# Nanobody design against a DUF3572 domain-containing protein from Rhodobacterales

Target, DUF3572 domain-containing protein: MKNKEYAEVKALEALNWLSKNPDRLADFLHLNGASISDIFERSKDPEFLVFIIEYCLSSDEIAIECSYALSIKPEELMEILSLLPGGDSYNWT

Starting nanobody, the first parent, numbered sequentially like the target: QVQLVESGGGLVQAGGSLRLSCAASGFIDGIHIAHWYRQAPGKEREWVAAIFINSGVTHYADSVKGRFTISRDNAKNTVYLQMNSLKPEDTAVYYCNVRQRKGPFGSETYWGQGTQVTVSA

This is the structural model for those sequences.
């Protein structure tokens, strides 16, 4: 069964994978206009985890690498994103 | 501010096709993802498709894979949804949505007004 807690755990695993891949981490930080200190301050915030999964989904190559590290199929990344706070935001304004 | 204008909805027979457009205007710098959502009467809104604006990478809900194609024309700041092999269950108001980056780990989301798609048996 997949739920919000599962999605948060998987997103934290994705962050850990990112921290072990310097080129991907640098790319992620650059795309978000951020520094490593921003990650340390935000890493426990569920709304931050959305940016990690969005990064993984931004390229087929990254999605394959990330999903392999997480022992999931790449198509599961969209499901994870939809379960995270802010990842499936349906605000009408 | 970003303004989104959807068009292309209408009435079509089952098996038919429609192409929806979502034109973005205003301060569009930083838009990095566009989505299509739909909401049928009496149902919750559901996600349909997404496209990453720069890379062109696409994702689809299982219910529309193989029938719908999301695309973009960055020169026109427009996102499209090509809907083929339409079924009565595709009847809904279709909304486009974009996410715009706002500094380190910040974003804003903008929605269009929606366009009605009706598929008759």
């Amino acid at each position: 069964m997949k739920n919000k807690e599962y999605a948060e755990v998987k997103a934290l695993e994705a962050l850990n994978w990112l921290s072990k891949n310097p080129d991907r981490l640098a790319d992620f930080l650059h795309l978000n206009g951020a520094s490593i200190s921003d990650i340390f301050e935000r890493s426990k915030d569920p709304e931050f985890l959305v940016f990690i999964i969005e990064y993984c989904l931004s390229s087929d190559e990254i999605a394959i690498e990330c999903s392999y590290a997480l022992s999931i199929k790449p198509e599961e990344l969209m499901e994870i994103l939809s379960l995270l706070p802010g990842g499936d935001s349906y605000n009408w304004t | 501010q970003v303004q989104l204008v959807e068009s292309g909805g209408g009435l079509v027979q089952a098996g038919g096709s429609l192409r929806l457009s979502c034109a973005a205007s205003g301060f569009i710098d930083g838009i990095h993802i566009a989505h299509w959502y739909r909401q049928a009467p009496g149902k919750e809104r559901e996600w349909v498709a997404a496209i990453f604006i720069n890379s062109g990478v696409t994702h689809y809900a299982d219910s529309v894979k193989g029938r719908f194609t999301i695309s973009r024309d960055n020169a026109k700041n427009t996102v499209y949804l090509q809907m083929n092999s339409l079924k009565p269950e595709d009847t809904a108001v279709y909304y486009c949505n974009v996410r715009q980056r706002k500094g380190p780990f910040g974003s804003e989301t903008y929605w269009g007004q929606g366009t009605q798609v009706t598929v008759s048996a």

Structures and effects alike are computed here; none has been measured in an experiment.

## 1. H32N and V57S

What happens when CDR1 takes the mutation H32N and CDR2 takes V57S in the same design?

Prediction: The pair is predicted to be very harmful, so the parent stays as it is. In the parent, H32 only grazes target E54, while V57 rests against target S58 and S59. The model finds no reliable placement for the new interface, so neither N32 nor S57 can be assigned contacts. Both new side chains are smaller, which may cost contact, but the blame cannot be divided.

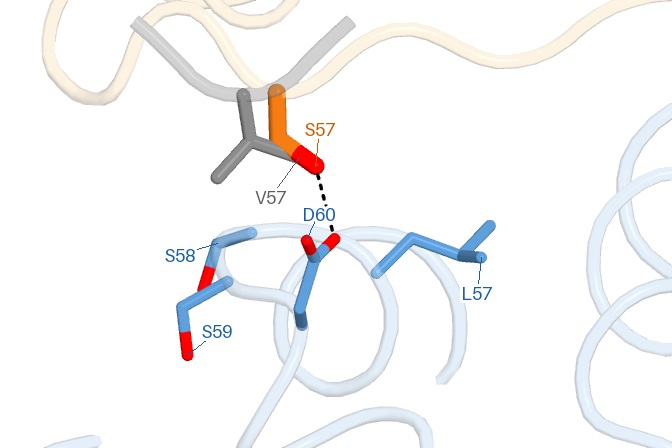
V57S in CDR2, old side chain gray and new one orange, with target L57, S58, S59 and D60 in blue. Here and below, any dashes link polar atoms that lie close in one sampled model; a bond that most other predictions lack is treated as absent in the text.

## 2. H32K

How does the parent respond to H32K alone, a lysine in CDR1?

Prediction: This mutation is predicted to weaken binding, and the parent is kept. H32 has only a light touch on target E54 to lose, and K32 has no dependable modelled position. A positive lysine near a negative glutamate looks attractive on paper, so the contacts do not explain the result. Opposite charge alone is evidently not enough in the model.

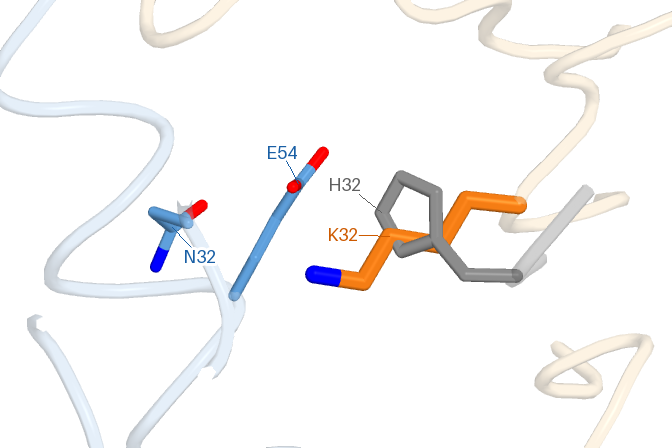
H32K in CDR1, shown with target N32 and E54.

## 3. F105I

What if the CDR3 phenylalanine F105 becomes isoleucine?

Prediction: Affinity is expected to fall sharply, and the parent is unchanged. F105 sits among target F28, N32, A34, D38, I39, R42, F48 and F51, and its backbone hydrogen-bonds to R42. With I105 the model no longer gives a trustworthy pose. Isoleucine is hydrophobic too, but it is smaller and lacks the aromatic ring, so it probably fills this pocket less well.

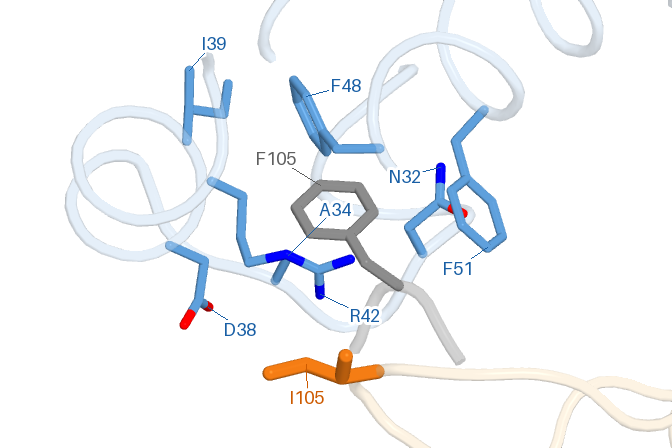
F105I in CDR3, the variant laid onto the parent's pose, with target N32, A34, D38, I39, R42, F48 and F51.

## 4. G106L and T109N

What do two CDR3 mutations, G106L and T109N, do together?

Prediction: The modelled interface improves, and this design becomes the new parent, carrying L106 and N109. G106 merely brushes target F51; L106 lightly touches both R42 and F51. Residue 109 has no lasting target contact before or after. The backbone hydrogen bond to target R42 now comes from P104 instead of F105. Leucine's larger hydrophobic side chain may help, but the two mutations were not separated.

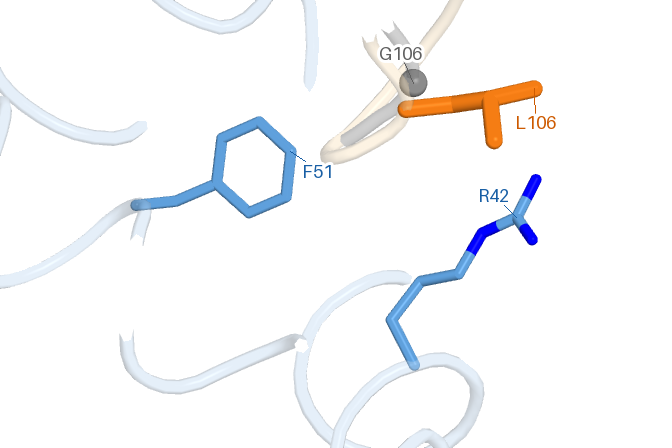
G106L in CDR3, shown with target R42 and F51.

## 5. F105Y and N109K

Can CDR3 take F105Y along with N109K?

Prediction: Together they are predicted to weaken binding greatly, and the parent remains. F105 is still surrounded by the same target residues, from F28 through F51, whereas N109 has no steady partner. Neither Y105 nor K109 settles into a reliable modelled position. Tyrosine keeps the ring but adds a polar hydroxyl, which may suit a largely hydrophobic pocket poorly. The lysine could also contribute.

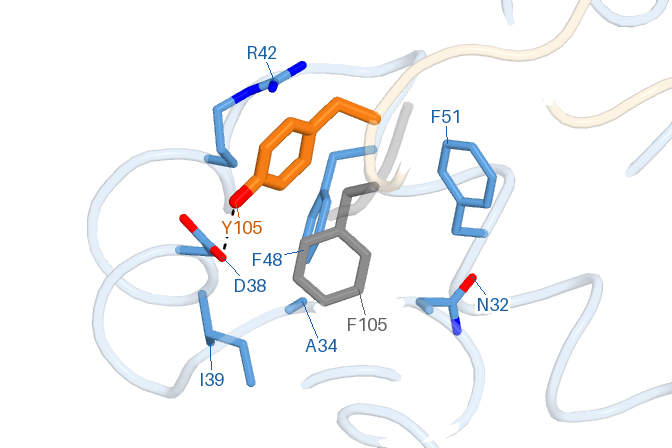
F105Y in CDR3, shown with target N32, A34, D38, I39, R42, F48 and F51.

## 6. R101D

What does reversing a charge in CDR3, with R101D, do?

Prediction: The mutation is expected to hurt, and the parent stands. R101's side chain hydrogen-bonds to the backbone of target L31; D101 loses that bond and only skims F51. Elsewhere, S55 loses its bond to the backbone of S58, P104 its backbone bond to R42, and H35 its contact with Y90. New contacts do form: A50 with M78, L106 with R42, and N109 with the backbone of G86. They apparently do not compensate. Aspartate's shorter side chain may simply not reach R101's partner.

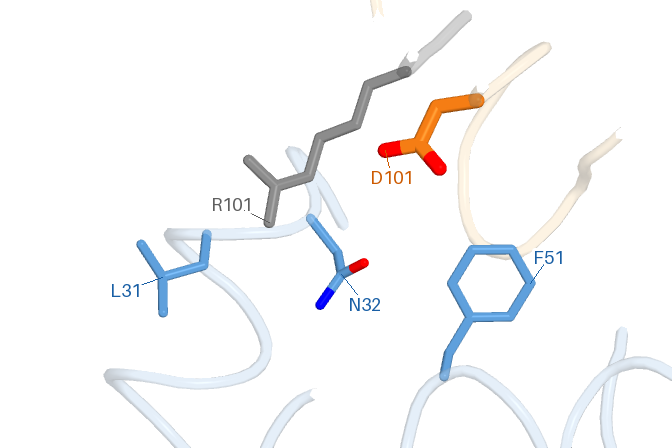
R101D in CDR3, shown with target L31, N32 and F51.

## 7. R99S and F105I

How does the parent fare with R99S and F105I, both in CDR3?

Prediction: A large loss of affinity is expected, and the parent does not change. R99 forms a salt bridge with target E54, which an uncharged serine cannot do. F105 fills the pocket lined by target F28, I39, F48 and F51, among others. No dependable pose emerges for the double mutant. F105I was already strongly harmful alone, so this design cannot show how much R99S adds.

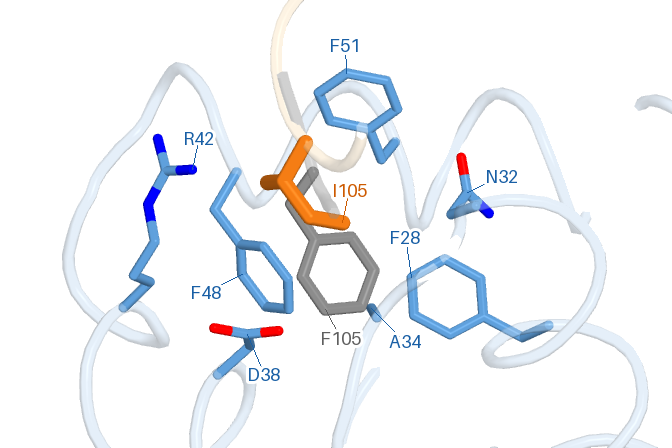
F105I in CDR3, shown with target F28, N32, A34, D38, R42, F48 and F51.

## 8. V57N and F105Y

What follows from V57N in CDR2 combined with F105Y in CDR3?

Prediction: The modelled interface deteriorates badly, leaving the parent in place. V57 lies against target S58, and F105 occupies its usual pocket. The model offers no trustworthy position for N57 or Y105. The added hydroxyl of tyrosine is again a possible problem, but F105Y has appeared only beside a second mutation, so its own effect stays unproven.

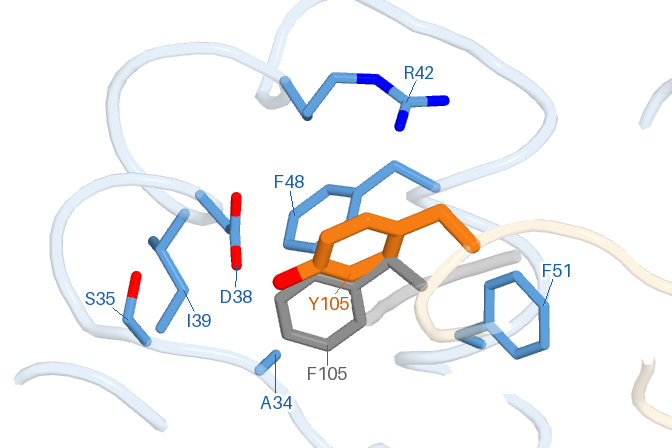
F105Y in CDR3, shown with target A34, S35, D38, I39, R42, F48 and F51.

## 9. H32Y

What does a tyrosine at CDR1 position 32, H32Y, bring?

Prediction: H32Y is predicted to strengthen binding, and the design becomes the parent, now with Y32, L106 and N109. Where H32 only grazed target E54, Y32 both lies against it and hydrogen-bonds to it. Y95 also gains contact with target W92, and N109 with Y90. Tyrosine is a larger aromatic that keeps a polar group, which plausibly accounts for the firmer hold on E54.

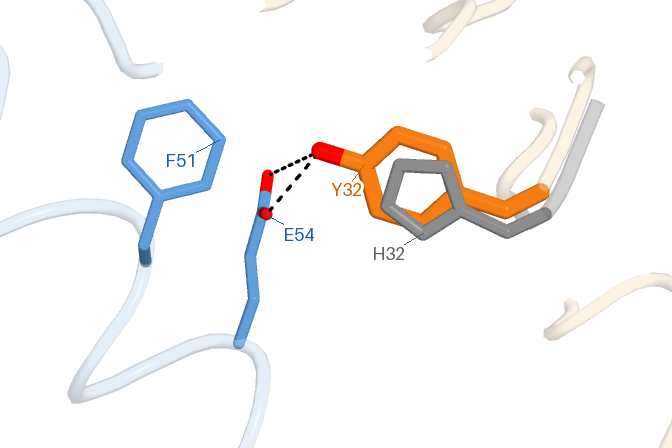
H32Y in CDR1, shown with target F51 and E54.

## 10. R101W

Can a bulky aromatic replace the CDR3 arginine, as R101W?

Prediction: This is predicted to be very harmful, and the parent is retained. In this parent, R101 hydrogen-bonds to target N32; W101 only brushes that residue. Contacts also vanish between R45 and target W92, V57 and S58, and N109 and Y90, while A50 gains M78. Tryptophan lacks arginine's charge and flexible reach, so bulk seems a poor substitute here.

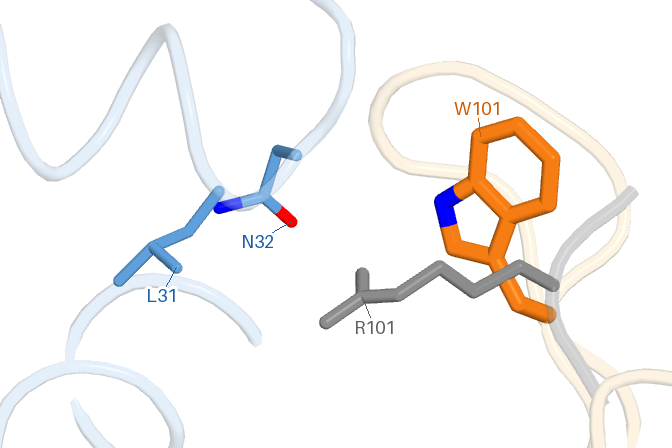
R101W in CDR3, shown with target L31 and N32.

## 11. I33L and V57T

What is the combined effect of I33L in CDR1 and V57T in CDR2?

Prediction: The pair is expected to enhance affinity, and both mutations pass into the new parent. L33 keeps I33's contact with target E54. T57 stays against target S58 and S59, and its side chain adds a hydrogen bond to the backbone of S58. N109 loses its contact with Y90. Threonine's polar group makes the new bond possible, but the gain cannot be assigned to either mutation.

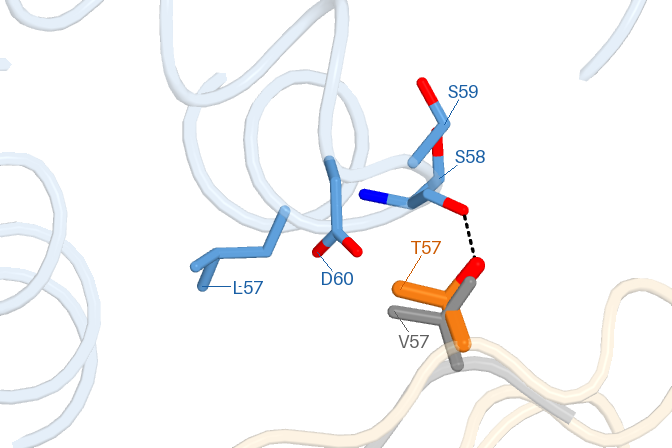
V57T in CDR2, shown with target L57, S58, S59 and D60.

## 12. H59F

Does CDR2 tolerate phenylalanine in place of histidine, as H59F?

Prediction: It is expected to reduce affinity strongly, so the parent is kept. H59's side chain hydrogen-bonds to the backbone of target L57 and lies against L57 and M78. F59 keeps only the contact with L57. Phenylalanine is aromatic but cannot hydrogen-bond through its side chain, which likely explains part of the loss.

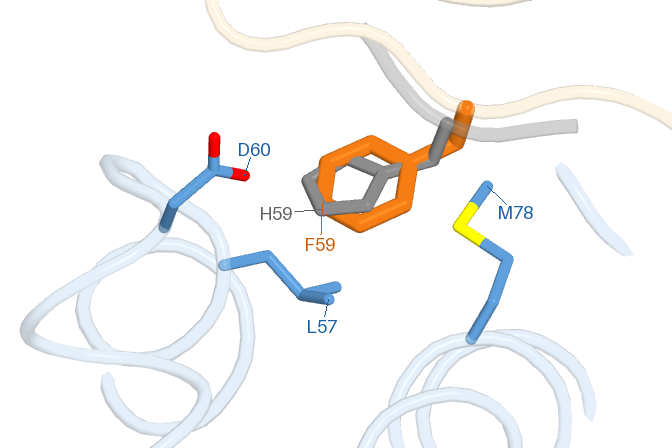
H59F in CDR2, shown with target L57, D60 and M78.

## 13. F52T and R99N

What if CDR2 takes F52T while CDR3 takes R99N?

Prediction: The two are predicted to weaken binding greatly, and the parent is unaltered. F52 covers target E54, L57 and S58, and R99 holds E54 through a salt bridge. Neither replacement is placed with confidence. Threonine is much smaller than phenylalanine, and asparagine is uncharged, so both anchors may suffer. Their shares are unknown.

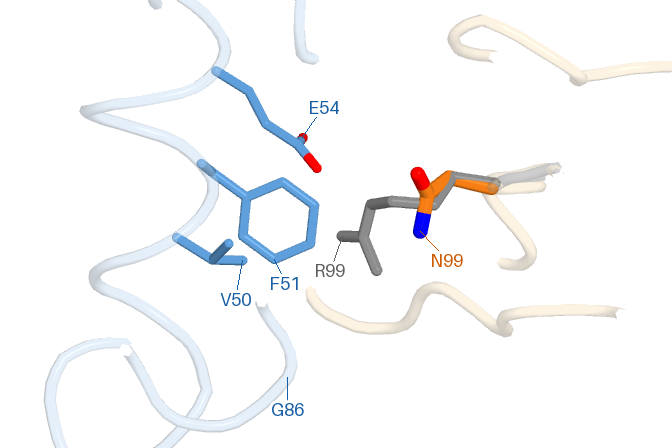
R99N in CDR3, the variant laid onto the parent's pose, with target V50, F51, E54 and G86.

## 14. F52Y and R99V

Does an aromatic at position 52 fare differently when F52Y comes with R99V?

Prediction: The modelled interface deteriorates sharply, and the parent stays. The whole pose shifts: Y52 only grazes target E54, and V99 has no lasting contact. Y32 also loses its contact with E54, and S107 its contact with F51. Valine cannot form R99's salt bridge, a likely part of the damage, though F52Y may matter too.

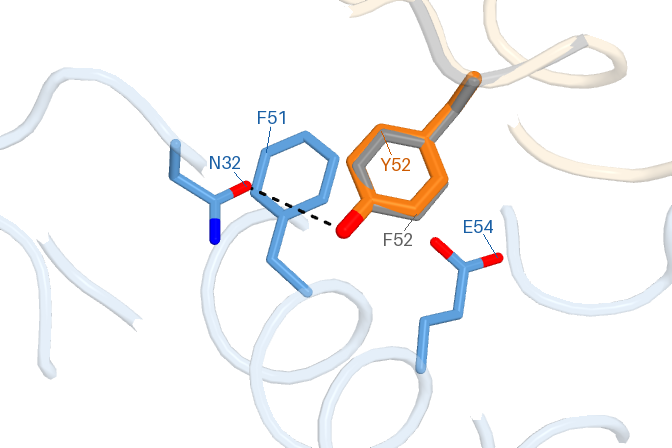
F52Y in CDR2, the old binder laid onto the new pose, with target N32, F51 and E54.

## 15. Y32L

What does Y32L, a leucine in CDR1, change?

Prediction: A severe loss of binding is predicted, and Y32 remains in the parent. Y32 lies against target E54 and hydrogen-bonds to it; L32 has no steady target contact at all. Leucine has neither a polar group nor a ring, which fits the loss of both interactions.

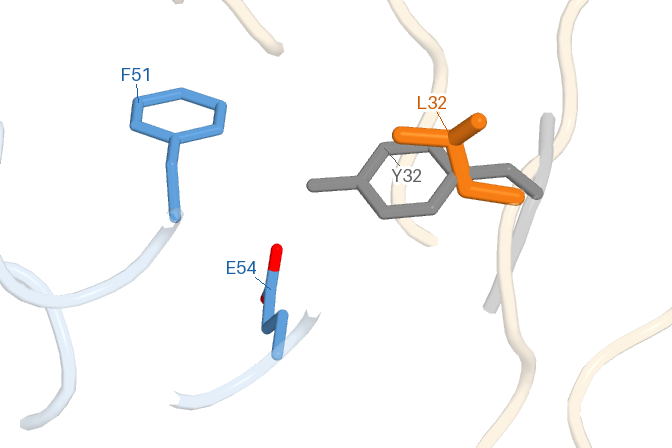
Y32L in CDR1, shown with target F51 and E54.

## 16. F52L and R99Y

How do F52L in CDR2 and R99Y in CDR3 behave as a pair?

Prediction: They are expected to hurt badly, and the parent holds. F52's contacts with target E54, L57 and S58 and R99's salt bridge with E54 are both put at risk, and the model gives no reliable pose to show what replaces them. Tyrosine lacks arginine's positive charge, and leucine lacks phenylalanine's ring. Either change could be responsible.

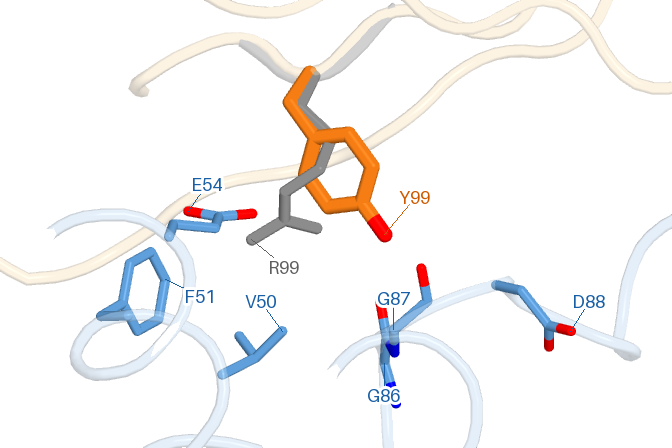
R99Y in CDR3, the variant laid onto the parent's pose, with target V50, F51, E54, G86, G87 and D88.

## 17. F52N and P104A

What becomes of the interface with F52N in CDR2 and P104A in CDR3?

Prediction: This design is predicted to be much weaker, and the parent is unchanged. N52 merely touches target S58, where F52 also covered E54 and L57. A104, by contrast, keeps P104's contacts with target A34 and D38 and gains a backbone hydrogen bond to R42. The visible loss is therefore at position 52, where a small polar side chain replaces a large aromatic one, but P104A was not tested alone.

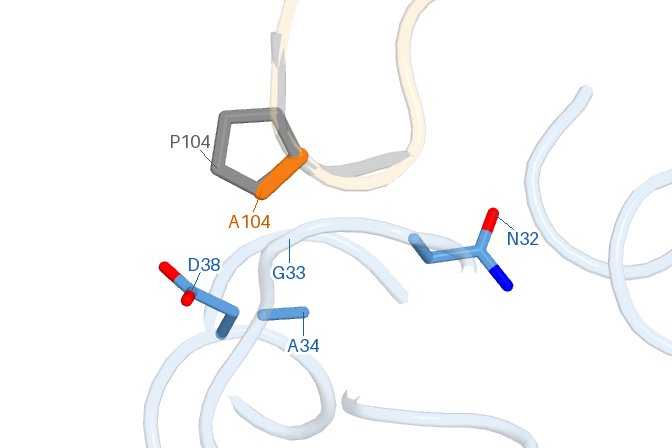
P104A in CDR3, shown with target N32, G33, A34 and D38.

## 18. T57A

Does the CDR2 threonine matter when it is cut back by T57A?

Prediction: The mutation is predicted to be harmless, with affinity about unchanged, so the parent keeps T57. Alanine loses the hydrogen bond to the backbone of target S58 and only lightly touches L57, S58 and S59. That bond therefore seems to add little in the model.

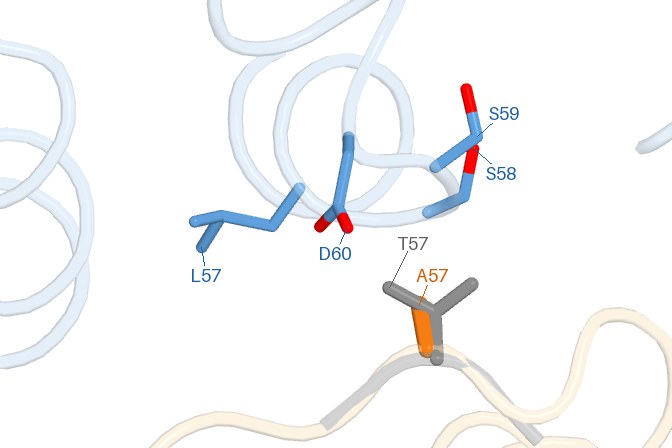
T57A in CDR2, shown with target L57, S58, S59 and D60.

## The best design

The parent from design 11 is the overall best, with H32Y, I33L, V57T, G106L and T109N. It is predicted to bind far better than the starting nanobody.

Best design: QVQLVESGGGLVQAGGSLRLSCAASGFIDGIYLAHWYRQAPGKEREWVAAIFINSGTTHYADSVKGRFTISRDNAKNTVYLQMNSLKPEDTAVYYCNVRQRKGPFLSENYWGQGTQVTVSA

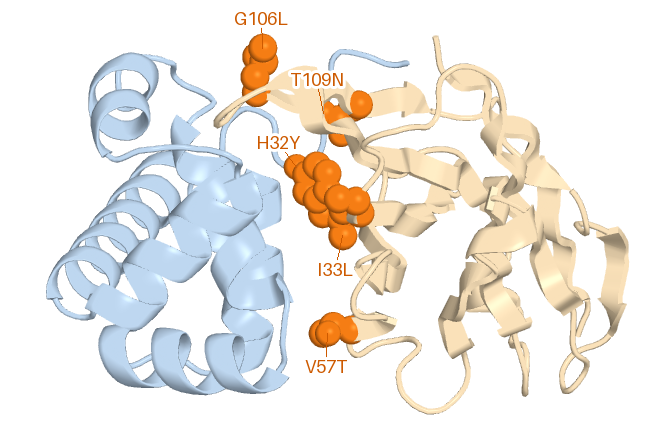
The whole final complex, target pale blue and binder pale orange, with side chains that differ from the start as orange spheres.

## What this target wants from a binder

The predictions favor a large aromatic at binder position 105, in the pocket formed by target F28, A34, I39, F48, F51 and their neighbors. Phenylalanine is the choice to keep: isoleucine fails alone, and tyrosine fails in both pairs that include it.

Around target E54, they favor tyrosine at position 32, which combines a ring with a polar group. Asparagine, lysine and leucine all do worse there, though asparagine was tried only in a pair. Arginine at 99 supplies a salt bridge to the same glutamate. Every uncharged replacement sits in a failing design, but always beside another mutation, so the case for R99 is strong rather than proven. The same caution applies to F52, which covers E54, L57 and S58.

Two polar side chains also look important. H59 should keep its hydrogen bond to the backbone of target L57, and R101 should stay long and positively charged, since both aspartate and tryptophan hurt.

Position 57 is more forgiving: threonine and alanine perform alike, while serine and asparagine were tried only in failing pairs. Leucine at 33 and 106 and asparagine at 109 belong to improved designs, but their separate worth is unknown.

Above all, the predictions advise against shrinking the aromatic anchors, removing the positive charge facing E54, or giving up side chains that hydrogen-bond to the target.